The site on this target, a DUF4440 domain-containing protein from Gemmatimonadota, poses a mixed chemical problem. Its strands present leucines and valines among serines, glutamines and glutamates, so an antibody Fv has to cover hydrophobic patches while satisfying the polar groups beside them. Every structure here, and every gain, loss or neutral effect, is a computational estimate rather than a measurement.

Target sequence: MNLVTGNKTYVPALIALLAFSVSLPGTGTAQDDIERAVENAQRSWLDHDMAALVSGSDTVRLRIPGIAPSASLRPGQAARLLEQYVRPTQELSFQVSSLRELSDDHVYAEMVRVYVVKGTDQQREETVLLGFRKIGGRWSLREVRVTP

Starting Fv: VH: QVQLVQSGAEVKKPGSSVKVSCKASGGTFINRAIGWVRQAPGQGLEWVGSVYPNANKPNYARKFQGRVTITADKSSNIAYMELTSLRFEDTAVYYCARMERAVTEIIGRKPGPFLGVWGQGTTVTVSS VL: QSALTQPPSASGSPGQSVTISCTGTYNDVRRYNSVSWYQQHAGKVPKLMIFEDSKRPSGVPDRFSGSKSGNTASLTVSGLQAEDEADYYCSSYDSSLSSFVFGGGTKLTVL

Numbering runs sequentially along each chain. Antibody residues are marked VH or VL, and unmarked residues belong to the target. Each mutant is compared with the parent sequence, the best design up to that point.

## Mutant 1

VH p.Asn54Ile + p.Lys57Gly is computed to be strongly unfavorable, with no reliable binding pose. In the parent, VH Asn54 hydrogen-bonds to the Glu91 backbone and VH Lys57 lies against Leu92 and Val116. Isoleucine's side chain cannot hydrogen-bond and glycine has none to pack, so either loss could be responsible.

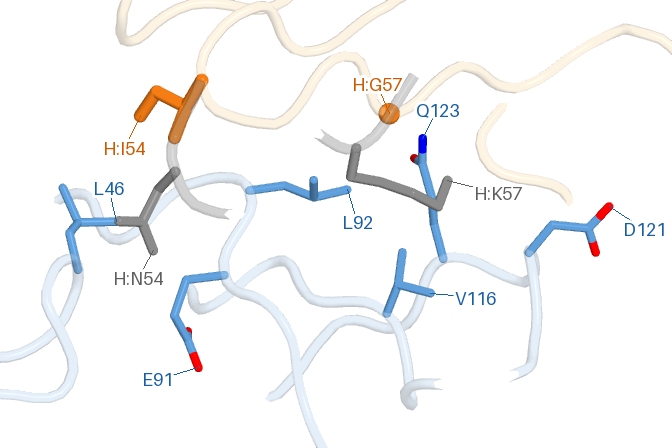
VH p.Asn54Ile + p.Lys57Gly near Glu91, Leu92 and Val116, with old side chains gray, new ones orange and target residues blue. Dashes in these pictures mark polar contacts in a single prediction; some don't hold up in repeat predictions, and the text doesn't count them.

## Mutant 2

With VH p.Tyr52Ile + VL p.Ser98Ala, the modelled interface deteriorates sharply and no dependable pose emerges. VH Tyr52 covers Leu92, Ser93 and Val114, a patch that isoleucine may be too small to span. Alanine also removes the hydroxyl of VL Ser98, a residue that bonds to Gln123.

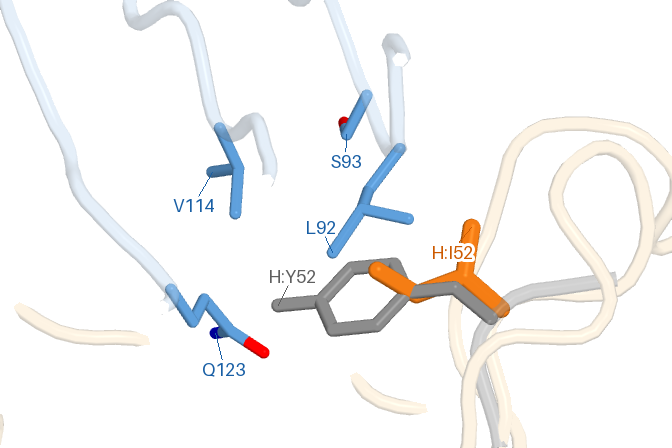
VH p.Tyr52Ile laid onto the parent's pose, beside Leu92, Ser93, Val114 and Gln123.

## Mutant 3

VH p.Glu100Tyr makes the modelled interaction weaker. Neither residue touches the target consistently, so the effect is probably indirect. The pose shifts, bringing VH Asn54 against Leu46 and costing VH Asn31 a hydrogen bond to Ser93.

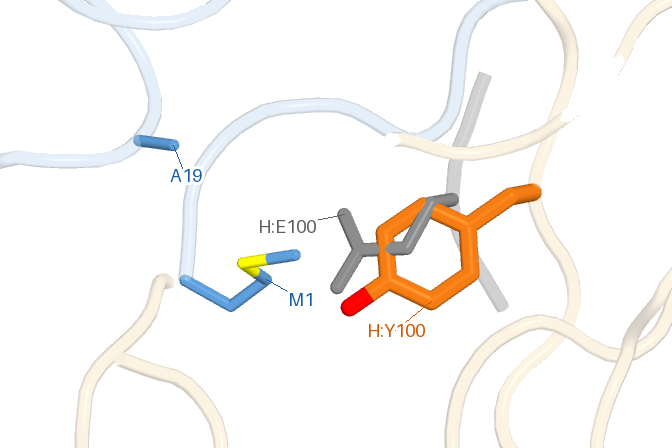
VH p.Glu100Tyr with Met1 and Ala19.

## Mutant 4

For VH p.Asn59Leu + p.Val103Thr the prediction is very unfavorable, and the Fv cannot be placed with confidence. Leucine cannot reproduce the hydrogen bond from VH Asn59 to Gln123. Threonine puts a hydroxyl where VH Val103 nestles against Leu18, Val96, Ser97 and Ser98. Both are plausible chemical mismatches, but their effects cannot be separated.

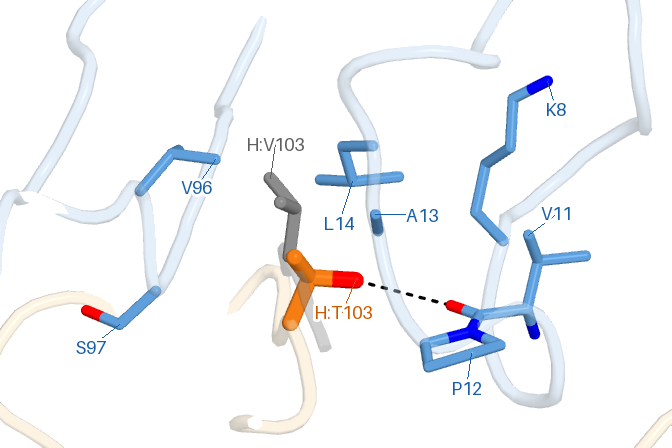
VH p.Val103Thr near Val11, Val96 and Ser97.

## Mutant 5

VH p.Thr28Ile + VL p.Tyr93Phe leaves the modelled interface about as good as before. VH position 28 has no lasting contact in either form, and VL Tyr93 only grazes Gln123 and Glu125. That light touch disappears, as does a VH Asn31 bond to Ser93, without evident net cost. The parent is retained.

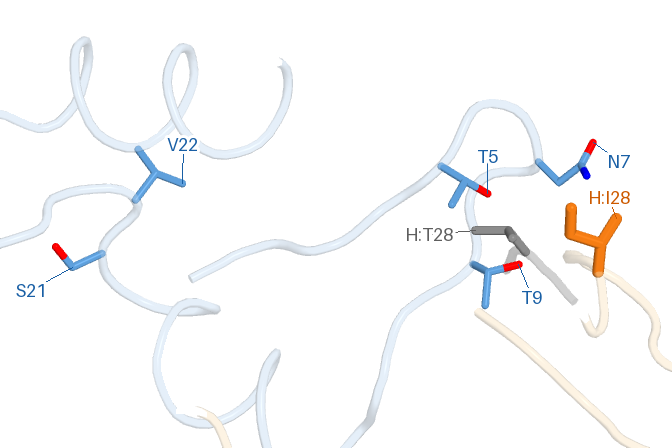
VH p.Thr28Ile near Thr5, Asn7, Ser21 and Val22.

## Mutant 6

VL p.Ser58Asn is computed to be neutral. The CDR-L2 serine brushes Leu14, while asparagine makes no persistent contact, consistent with a peripheral position. VH Lys57 meets Asp121 in the shifted pose, but the substitution is not kept.

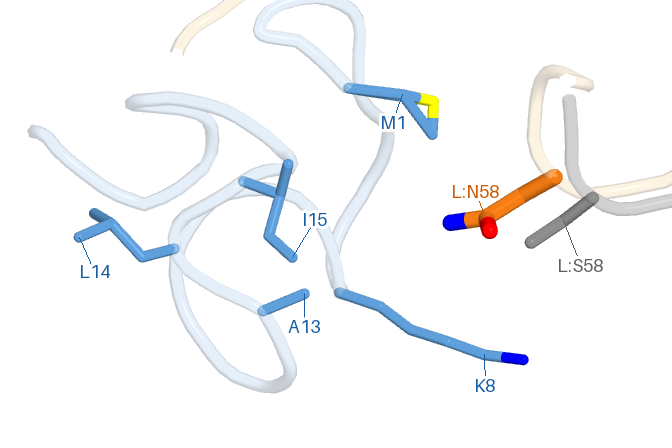
VL p.Ser58Asn near Ala13, Leu14 and Ile15.

## Mutant 7

Under VH p.Ala102Tyr + VL p.Ser58Asn, the modelled interaction gets much weaker, with no credible pose. Since the VL substitution is neutral alone, the tyrosine is the likely cause. VH Ala102 just reaches Ser97, and there may be no room for a ring at this point in CDR-H3.

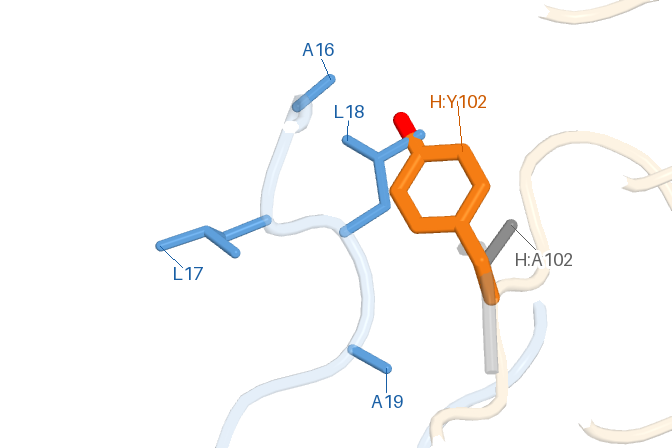
VH p.Ala102Tyr laid onto the parent's pose, near Ala16, Leu17, Leu18 and Ala19.

## Mutant 8

With VH p.Arg32Asn + p.Tyr52Trp, the modelled interface improves. VH Asn32 hydrogen-bonds to Gln95, which the arginine only skims. VH Trp52 keeps the contacts with Leu92, Ser93 and Val114, and adds packing and a hydrogen bond with Gln123. A broad indole with an NH donor plausibly suits this hydrophobic patch and its polar rim.

The pose shifts, and VH Asn31 gives up bonds to Ser93 and the Phe94 backbone. Neither substitution can be credited alone, and both enter the parent sequence.

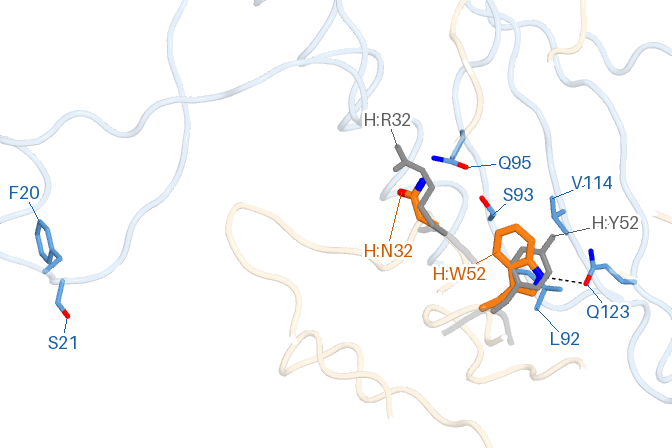
VH p.Arg32Asn + p.Tyr52Trp with Leu92, Ser93, Gln95, Val114 and Gln123.

## Mutant 9

VH p.Ile106Pro is computed to be highly unfavorable. Its backbone hydrogen bond to Ser98 survives, and VH Asn31 regains the Phe94 bond, so the contacts do not explain the loss. Proline may restrict CDR-H3 to a less suitable shape.

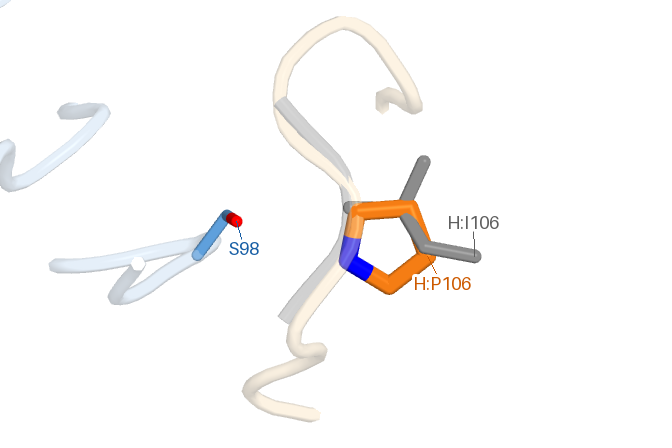
VH p.Ile106Pro beside Ser98.

## Mutant 10

The modelled interface deteriorates severely with VH p.Thr104Ser + p.Ile106Leu, leaving no trustworthy pose. VH Thr104 pairs its backbone with Ser97 and Leu99, and both original residues bond to Ser98. Although conservative, each substitution removes a β-branch, which may help hold the loop extended against the target strand.

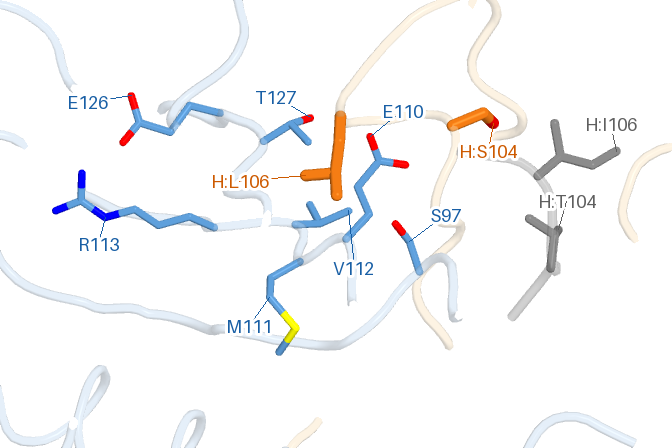
VH p.Thr104Ser + p.Ile106Leu laid onto the parent's pose, near Ser97, Glu110 and Val112.

## Mutant 11

VH p.Thr104Val + p.Ile106Gly gives a far weaker modelled interaction. VH Val104 keeps the backbone bond to Ser97 but loses the one to Leu99 and, lacking a hydroxyl, the bond to Ser98. VH Gly106 still bonds to Ser98, though it may loosen the loop. VH Lys110 also leaves Val112, while VH Asn31 recovers its Phe94 bond.

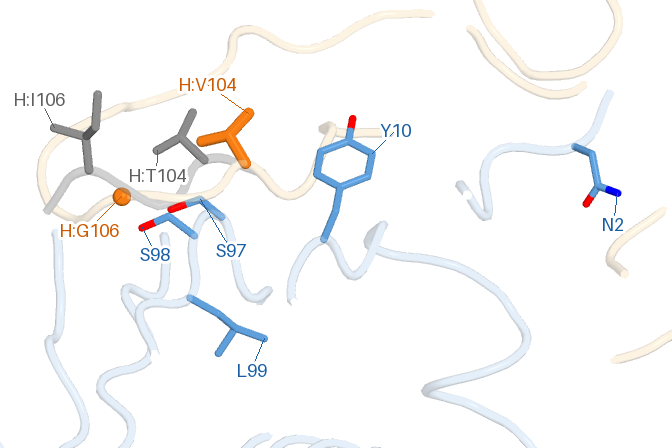
VH p.Thr104Val + p.Ile106Gly beside Ser97, Ser98 and Leu99.

## Mutant 12

A large deterioration is computed for VH p.Pro53Ile. Neither residue has a steady target contact, but proline probably shapes CDR-H2 between VH Trp52 and VH Asn54. In the shifted pose, VH Lys110 loses its packing on Val112 and its salt bridge with Glu125. Contacts gained by VH Asn31 and VH Pro111 do not compensate.

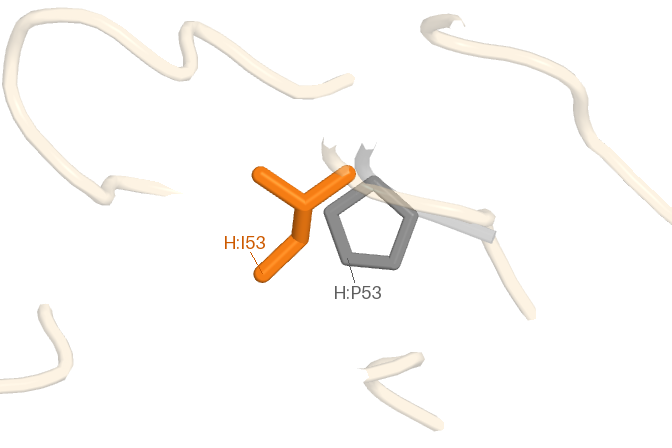
VH p.Pro53Ile, with no target residue close enough to draw.

## Mutant 13

VH p.Ile107Val + p.Arg109Trp is predicted to be very unfavorable and yields no convincing pose. VH Ile107 rests on Arg100, Glu110 and Leu129, which the shorter valine may reach less well. Tryptophan adds rigid bulk where VH Arg109 lightly touches the polar Ser97, Ser98 and Glu110. Either could disrupt the fit.

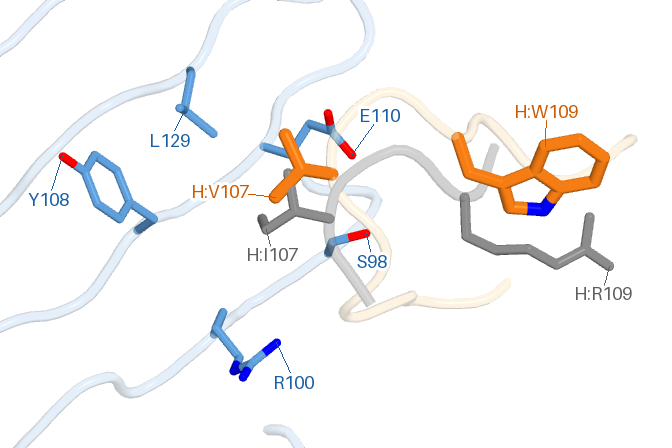
VH p.Ile107Val + p.Arg109Trp laid onto the parent's pose, near Ser98, Arg100, Glu110 and Leu129.

## Mutant 14

With VH p.Arg98Tyr + p.Lys110Thr, the modelled interaction gets weaker. VH position 98 makes no steady contact before or after. VH Thr110 still packs against Val112 but, being short and uncharged, loses the Glu125 salt bridge. VH Glu100 gains contact with Ala13, while Gln123 loses its VH Trp52 packing and VH Asn59 bond, so the cost may be spread across the interface.

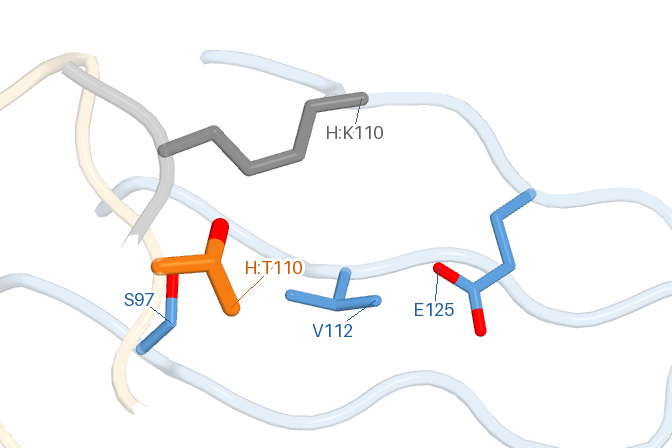
VH p.Lys110Thr with Ser97, Val112 and Glu125.

## Mutant 15

VH p.Lys110Arg + VL p.Lys55Gln is computed to be favorable. VH Arg110 keeps the Val112 packing and, in this shifted pose, trades the Glu125 salt bridge for a hydrogen bond to Thr127. Its long chain and several donors may suit this polar neighborhood. VL position 55 shows no stable contact in either form, though its lost charge could matter. Both substitutions are carried forward.

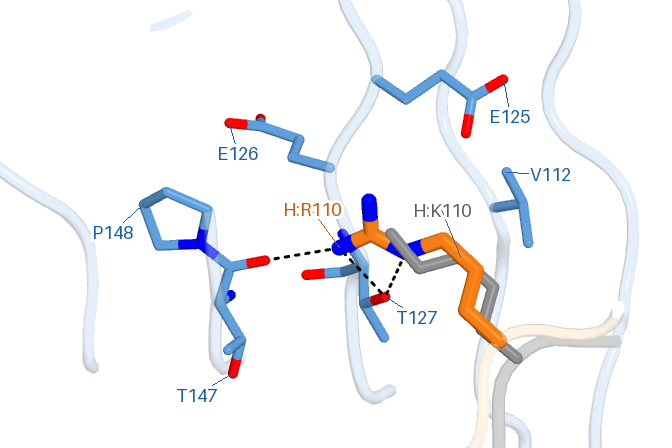
VH p.Lys110Arg, with the parent laid onto the new pose, near Val112, Glu125, Glu126 and Thr127.

## Mutant 16

The modelled interface improves with VH p.Lys57Tyr. Tyrosine preserves the packing on Leu92 and Val116 and adds a hydrogen bond to the Asp121 backbone. Its ring probably covers the hydrophobic pair better than lysine's flexible chain, while its hydroxyl reaches the adjacent loop. Gln123 also switches its light-chain hydrogen bond from VL Tyr93 to VL Ser98. The substitution is kept.

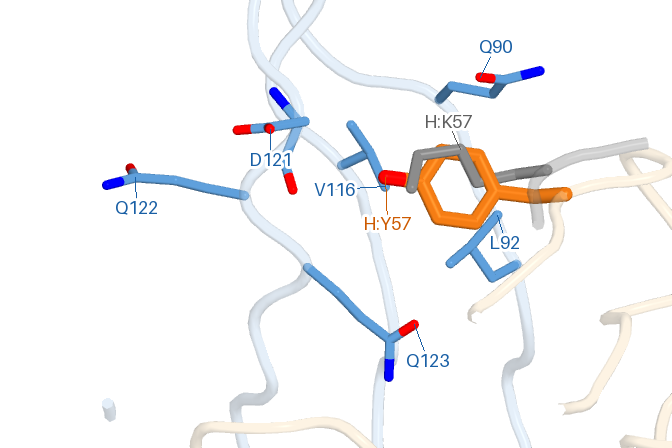
VH p.Lys57Tyr with Leu92, Val116, Asp121 and Gln123.

## What the predictions favor

Mutant 16 is the best design overall, with a confidently modelled interface computed to be far better than the starting one. It carries VH p.Arg32Asn + p.Tyr52Trp + p.Lys57Tyr + p.Lys110Arg and VL p.Lys55Gln.

Final Fv: VH: QVQLVQSGAEVKKPGSSVKVSCKASGGTFINNAIGWVRQAPGQGLEWVGSVWPNANYPNYARKFQGRVTITADKSSNIAYMELTSLRFEDTAVYYCARMERAVTEIIGRRPGPFLGVWGQGTTVTVSS VL: QSALTQPPSASGSPGQSVTISCTGTYNDVRRYNSVSWYQQHAGKVPKLMIFEDSQRPSGVPDRFSGSKSGNTASLTVSGLQAEDEADYYCSSYDSSLSSFVFGGGTKLTVL

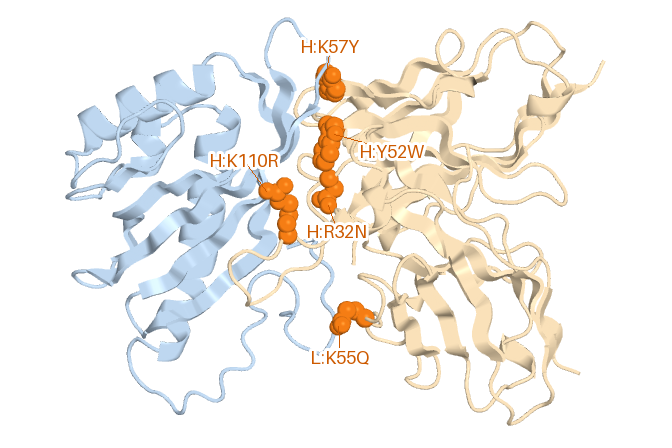
The final complex, with the target pale blue, the Fv pale orange and side chains that differ from the start as orange spheres.

Over Leu92, Val114 and Val116, the predictions favor aromatic side chains that can also hydrogen-bond: tryptophan at VH 52 and tyrosine at VH 57. Small polar residues suit the rim, with VH Asn32 facing Gln95, VH Asn54 facing Glu91, and VH Asn59 and VL Ser98 facing Gln123.

Along Ser97 to Leu99, the models favor CDR-H3 backbone pairing, with VH Ala102 small, VH Val103, Ile106 and Ile107 hydrophobic and branched, and VH Thr104 retaining its hydroxyl. VH 110 appears to want a long cationic side chain, and in the final model its arginine reaches Val112, Glu125 and Thr127 together. That model also places the target's N-terminal segment against CDR-H3 and VL Phe51, Glu52 and Gln55, although no mutant isolates the value of those contacts.

The predictions discourage stripping hydrogen-bonding groups from the rim, shrinking the side chains at VH 52 and 57, adding rings at VH 100 or 102, and disturbing likely loop-shaping residues such as VH Pro53 and Ile106. Much of this evidence comes from paired substitutions, so it is firmest for the positions changed alone.